# Mutational analysis of a nanobody designed against a plasmid stabilization system protein

The target was a plasmid stabilization system protein from Cyclobacteriaceae: MDYEVIWTDRAFRSFEEICDYLFNFFGEKELEKFINRANSLIETIALDPRIFKKLEGREHVHHGFLHQNTTLFYKVNENEKRVYLLLFWDNRQNPFRLGLEIN

The starting binder was a nanobody (VHH), numbered sequentially along its chain: QVQLQESGGGLVQAGESLRLSCAASGGTDIKYSAGWFRQAPGKEREFVASINGDGDLGYAMDFVKGRFTISRDNSKNTLYLQMNSLKPEDTAVYYCAAQKGNLISITSDSYDYWGQGTQVTVSS

Backbone model:
């Protein structure tokens, strides 16, 4: 039984920005790896959204790591059986803006 | 058995627009993600854009971003590629492709179903 995954506009834009960054600076192979890791992480979250730690101070917001530089923030609505993807964050792109991207 | 048919290709001048369509038939209730690939003469097939099965996540490669937009209308089982500001280097045969599931991919090997292709030619 899977949770329904909902992409917010912010999650879509941040995903797209990371994809563009990775392709432009590291090429197609690194982009492909990122997309595969994101797919796998999202599938894992849809099966068990409580598998990753909650964000301190934010009820119902969780975060999971794609790899050492990239984090996915998401919110769980248990009543709806939905997971809302909030933000993909990559340190290599914007290391000092995390507080501004999470609402 | 999913069958895909592209349409909307043709000859245009640089700077003009085209909209490609890809009609899907023979599908079931199974959700399909989809993409567009292109192949210029003498070159390998390259990824252009992909959209997930729900239609709420699309990604286009940087060399076409801002110019091409992928979309879908699931009520009509049709995938679209809106191509604006066309350049001579966009000249290629464009293929639509589909795979089961709701996940995007940039790798042609991930796609199980392919259309016949539609020629797009952009003159300078």
């Amino acid at each position: 039984m899977d949770y329904e995954v909902i992409w917010t506009d912010r999650a879509f834009r941040s995903f797209e920005e990371i994809c563009d960054y990775l392709f432009n600076f590291f090429g197609e192979k690194e982009l492909e790896k990122f997309i595969n890791r994101a797919n796998s992480l999202i599938e894992t979250i849809a099966l068990d959204p409580r598998i990753f730690k909650k964000l301190e101070g934010r009820e119902h917001v969780h975060h999971g790591f794609l790899h050492q530089n990239t984090t996915l923030f998401y919110k769980v609505n248990e009543n709806e059986k939905r997971v809302y993807l909030l933000l993909f964050w990559d340190n290599r792109q914007n290391p000092f803006r995390l507080g501004l991207e999470i609402n | 058995q999913v069958q895909l048919q592209e349409s909307g290709g043709g000859l245009v001048q640089a700077g003009e627009s085209l909209r490609l369509s890809c009609a899907a038939s023979g599908g079931t209730d199974i959700k399909y993600s989809a993409g567009w690939f292109r192949q210029a003469p003498g070159k390998e097939r390259e990824f252009v854009a992909s959209i997930n099965g729900d239609g709420d996540l699309g990604y286009a490669m940087d060399f076409v971003k801002g110019r091409f937009t992928i979309s879908r209308d699931n009520s009509k089982n049709t995938l679209y590629l809106q191509m604006n500001s066309l350049k001579p280097e966009d000249t290629a045969v464009y293929y639509c492709a589909a795979q089961k599931g709701n996940l995007i991919s940039i790798t042609s090997d991930s796609y199980d179903y392919w259309g016949q292709g539609t020629q797009v030619t952009v003159s300078s």

All structures and binding effects were computed rather than measured, and may be mistaken.

## Trial 1. L57F/Y59K

With L57F/Y59K in CDR2, the binder was predicted to bind the target worse. Neither it nor the starting design could be placed reliably on the target, so no contacts explained the loss, and the effects of the added ring and charge could not be separated. The starting design remained the parent sequence, the basis for further mutations.

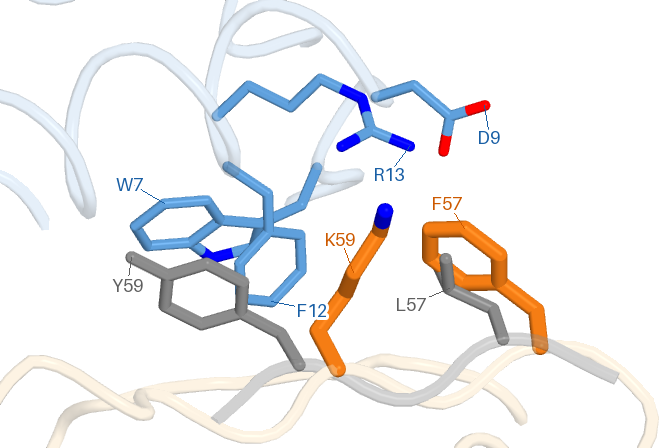
L57F/Y59K near target W7, D9, F12 and R13 (blue), with the parent overlaid on the new pose, old side chains in gray and new ones in orange. The close-ups each come from a single predicted structure, whose polar contacts are dashed; a bond that most other predictions lack is treated as absent in the text.

## Trial 2. D56Y

Taken alone, the D56Y variant was expected to bind about as tightly as the parent sequence. Exchanging this CDR2 carboxylate for an aromatic side chain left the binding mode unresolved, and the mutation was not kept.

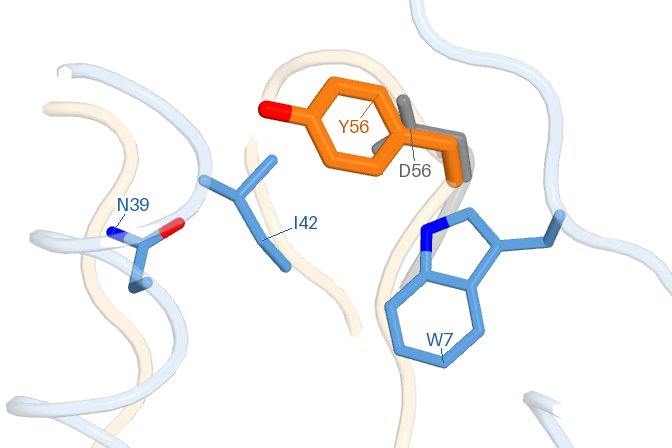
D56Y near target W7, N39 and I42, with the parent overlaid on the new pose.

## Trial 3. L57Y

L57Y rendered predicted binding neither stronger nor weaker. Whereas the leucine had no assignable contacts, the CDR2 tyrosine lay against target W7, F12 and F15. A ring plausibly suited this aromatic patch, but it brought no clear benefit and was set aside.

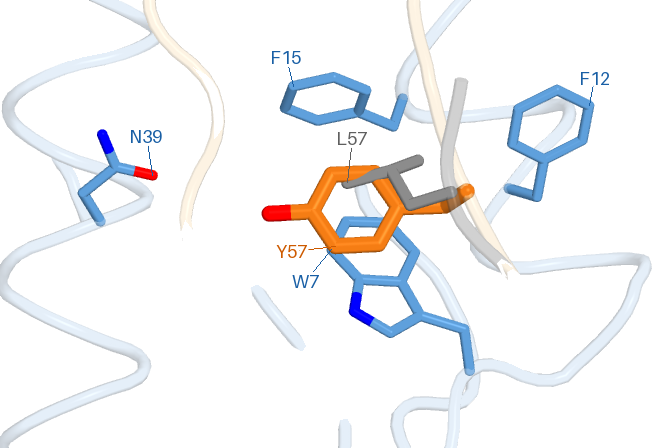
L57Y with target W7, F12, F15 and N39.

## Trial 4. Y59R/T107S

For Y59R/T107S, the computed verdict was a loss. The pair replaced a CDR2 ring with a flexible cation and removed a methyl group in CDR3. Without a dependable pose or separate variants, neither mutation could be blamed, and both were discarded.

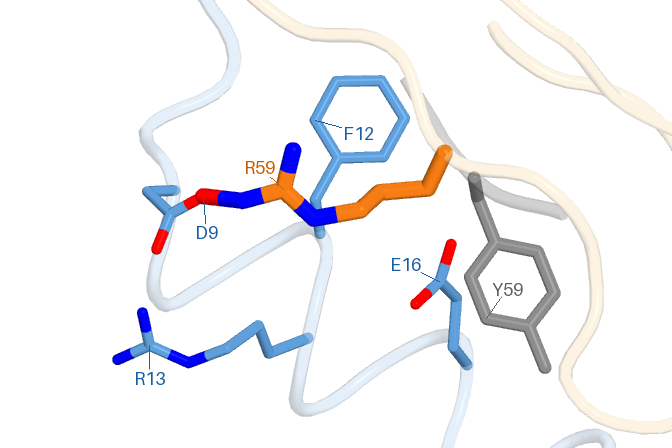
Y59R near target D9, F12, R13 and E16, with the parent overlaid on the new pose.

## Trial 5. I106Q

When I106Q was made, modelled binding worsened. Losing a branched hydrophobic side chain from CDR3 may have been the cost, although the placement was too uncertain to show this. I106 was retained.

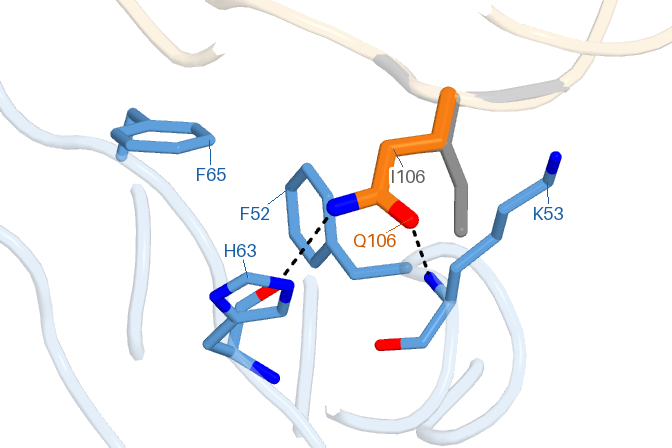
I106Q near target F52, K53, H63 and F65, with the parent overlaid on the new pose.

## Trial 6. L103Y

On its own, L103Y was predicted to match the parent sequence in affinity. Enlarging this CDR3 residue to an aromatic ring left the binder's orientation unsettled, and the mutation was dropped.

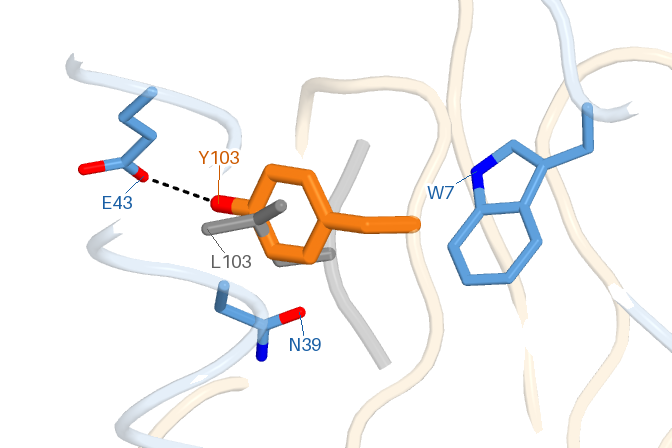
L103Y with target W7, N39 and E43.

## Trial 7. L57I/L103Y

L57I/L103Y left the binder's expected affinity essentially unchanged. Both positions stayed largely nonpolar, and no trustworthy contacts emerged. Neither mutation was carried forward.

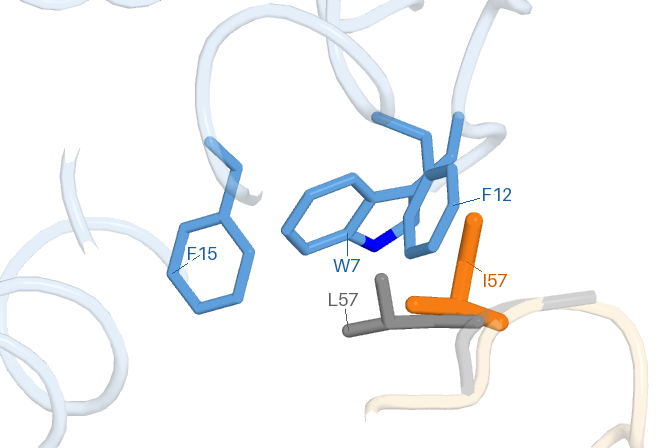
L57I with target W7, F12 and F15.

## Trial 8. G58R/Y59N

G58R/Y59N was evaluated as a predicted loss and rejected. Replacing glycine may have constrained CDR2, but no reliable complex was available to support this. It was the third unfavorable pair to remove binder Y59, which suggested a role for the tyrosine without isolating it.

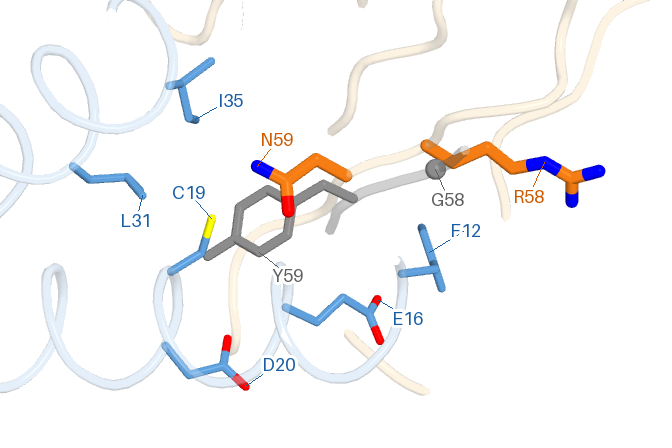
G58R/Y59N with target F12, E16, C19, D20, L31 and I35.

## Trial 9. L57I

With only L57I, the binder was computed to bind equally well. Moving the side-chain branch toward the backbone preserved size and hydrophobicity, and the pose remained uncertain. The starting design was still the parent sequence.

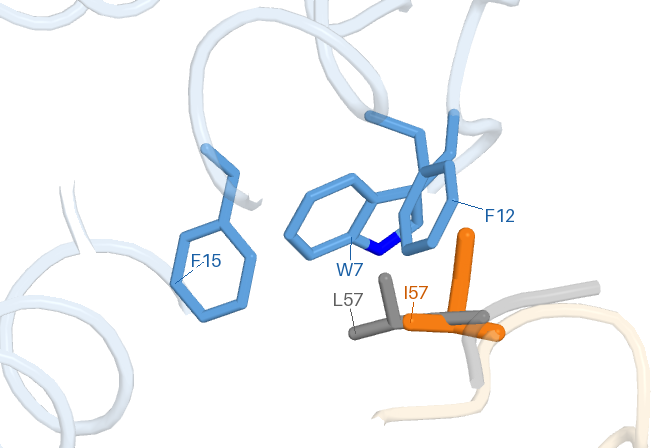
L57I beside target W7, F12 and F15.

## Trial 10. L103N

Taken alone, the L103N variant was predicted to bind more tightly than the parent sequence. The previously unresolved binder now had a defined pose, in which its N103 rested against target N39 and formed a hydrogen bond with target E43. A compact amide probably suited these polar helix residues better than leucine or the bulkier tyrosine had. L103N entered the parent sequence.

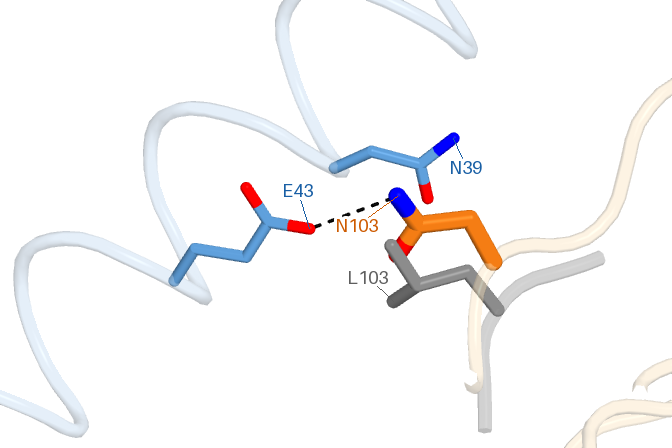
L103N with target N39 and E43.

## Trial 11. N103Y/I106L

N103Y/I106L made the nanobody a weaker binder in the prediction. In the parent sequence, N103 bonded to target E43, while binder I106 contacted target E28, L31 and E32 and made a backbone hydrogen bond to E32. The variant could no longer be positioned with confidence. Either losing the amide or reshaping the aliphatic side chain could have been responsible, and neither change was kept.

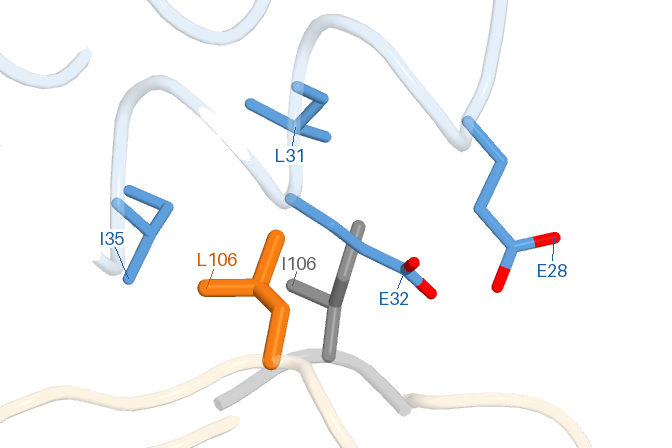
I106L with target E28, L31, E32 and I35.

## Trial 12. Y59F

The modelled verdict on Y59F was a loss. Binder Y59 had lain against target E16 and C19 and hydrogen-bonded to target D20, whereas the variant lacked a reliable pose. Because phenylalanine kept the ring and removed only the hydroxyl, the bond to D20 appeared to be an important anchor. Y59 was retained.

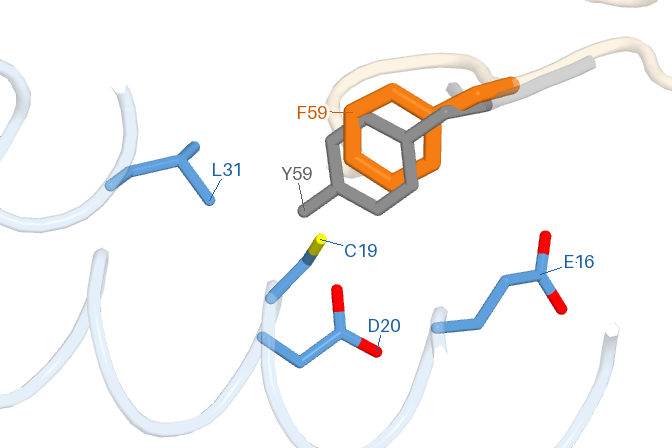
Y59F with target E16, C19, D20 and L31.

## Trial 13. N52M/G101R

Once N52M/G101R was introduced, the binder was expected to bind better. Neither original residue had touched the target consistently. M52 in CDR2 now met target W7 and F12, an aromatic surface suited to a flexible nonpolar side chain, and R101 in CDR3 formed a salt bridge with target E43.

Elsewhere, binder M61 gained contact with target L31, and binder I106 exchanged target E28 for I35. Binder L57 lost contact with target F15, and binder N103 lost its hydrogen bond to E43. This trial could not apportion the gain between the two mutations, and both were carried forward.

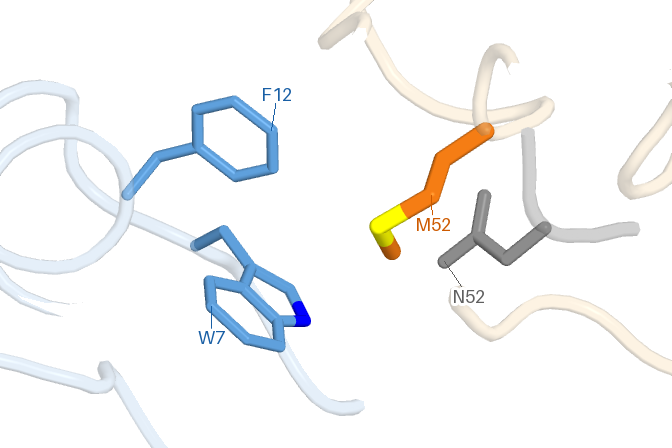
N52M with target W7 and F12.

## Trial 14. L57H

By itself, L57H gave tighter predicted binding than the parent sequence. Histidine preserved the leucine's packing against target W7 and F12 and added a hydrogen bond to target D9. A small polar ring seemed to fit this border between aromatic and acidic residues. Isoleucine and tyrosine had been neutral here, though in the starting background. L57H was adopted.

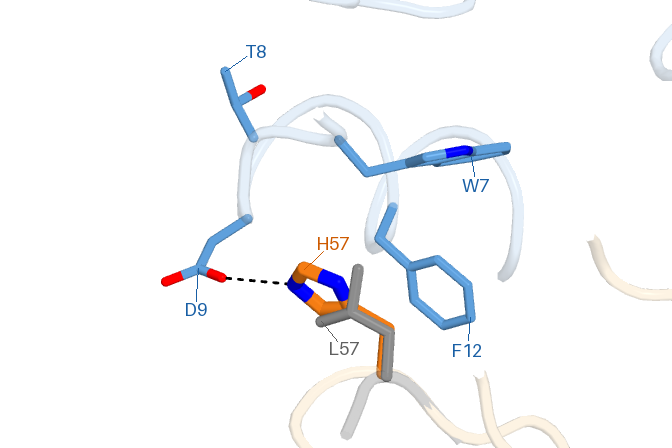
L57H with target W7, T8, D9 and F12.

## Trial 15. N103L/I104L

N103L/I104L lowered the binder's computed affinity. Binder L103 kept the contact with target N39 and added E43. Binder L104 retained the isoleucine's packing against target F12 and F15 and its backbone hydrogen bond to N39, and also reached target I35.

The broader contacts therefore did not help. Placing a nonpolar leucine beside charged E43 may have been unfavorable, consistent with trial 10, but a cost from I104L could not be excluded. The pair was rejected.

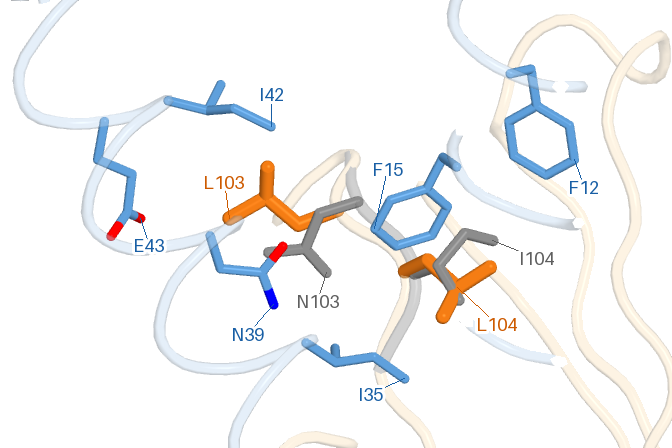
N103L/I104L with target F12, F15, I35, N39, I42 and E43.

## Trial 16. T107F

Evaluation of T107F returned a predicted loss. The CDR3 threonine had hydrogen-bonded to target E32, whereas phenylalanine only leaned against target E32 and N36. A nonpolar ring on this polar surface apparently did not compensate for the missing bond, and T107 stayed.

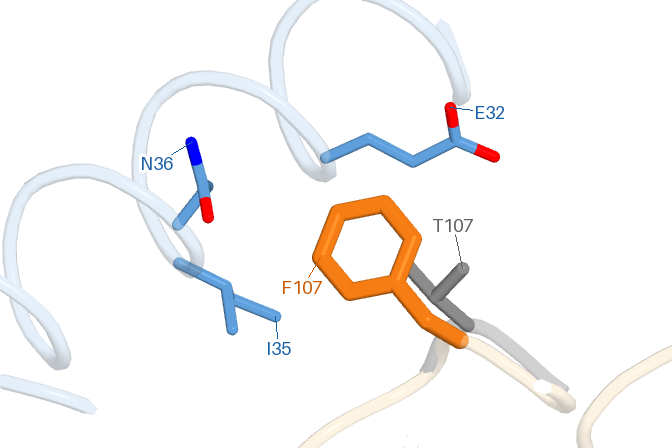
T107F with target E32, I35 and N36.

## Trial 17. Y32D

With Y32D in CDR1, the binder was predicted to bind about as well as before. Neither side chain made persistent contact with the target, which probably explained the tolerance of so different a residue. The parent sequence was unchanged.

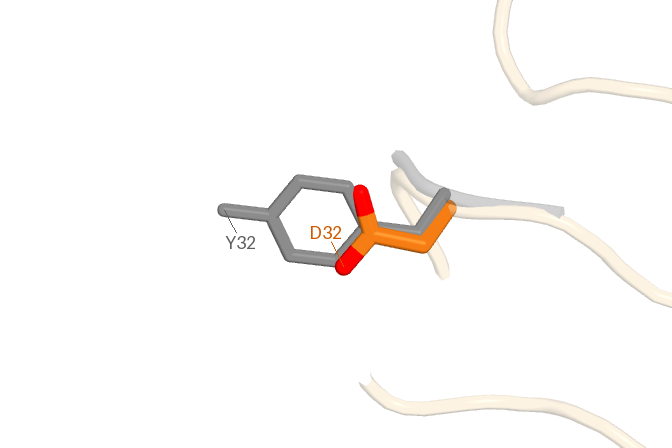
Y32D in the binder, with no target residue close enough to be drawn.

## Trial 18. R101G

Taken alone, the R101G reversion was expected to bind less tightly than the parent sequence. It removed the salt bridge to target E43, and glycine supplied no lasting contact in its place. This isolated a contribution from R101, which was retained, while that of binder M52 remained untested on its own.

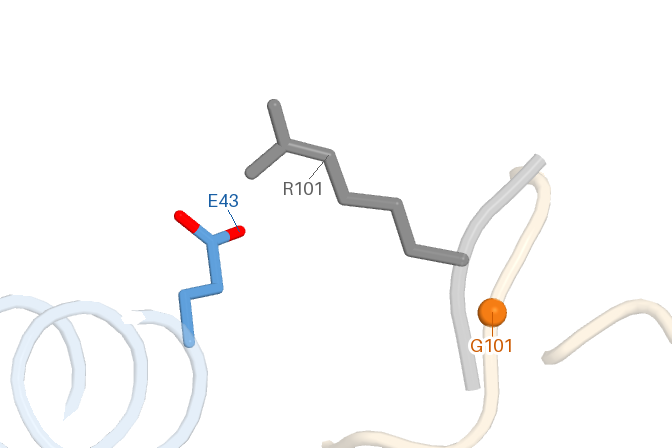
R101G with target E43.

## Final design and target preferences

The best design, N52M/L57H/G101R/L103N, came from trial 14. It was predicted to bind far better than the starting design, with moderate confidence in the modelled interface.

Its sequence was: QVQLQESGGGLVQAGESLRLSCAASGGTDIKYSAGWFRQAPGKEREFVASIMGDGDHGYAMDFVKGRFTISRDNSKNTLYLQMNSLKPEDTAVYYCAAQKRNNISITSDSYDYWGQGTQVTVSS

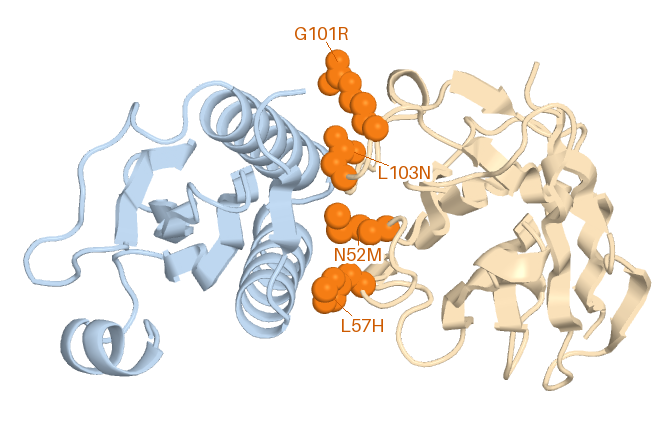
The final complex, with the target in pale blue, the binder in pale orange and the side chains that differ from the start as orange spheres.

The predictions favored a nonpolar center bordered by partners for the target's acidic residues. Binder M52, H57 and I104 covered the aromatic patch of target W7, F12 and F15, and binder I106 lay against target L31, E32 and I35. In the binder framework, M61 and D62 met target F23 and K65 formed salt bridges with target E16 and D20, although none of the three was varied.

Single mutations gave the clearest support for the binder's polar contacts: a hydrogen-bonding ring at 57 for target D9, a tyrosine hydroxyl at 59 for D20, a cation at 101 for E43, a small amide at 103 beside N39, and a small hydrogen-bonding residue at 107 for E32. The predictions disfavored phenylalanine at 59 or 107, glycine at 101, leucine or tyrosine in place of N103, and glutamine in place of I106.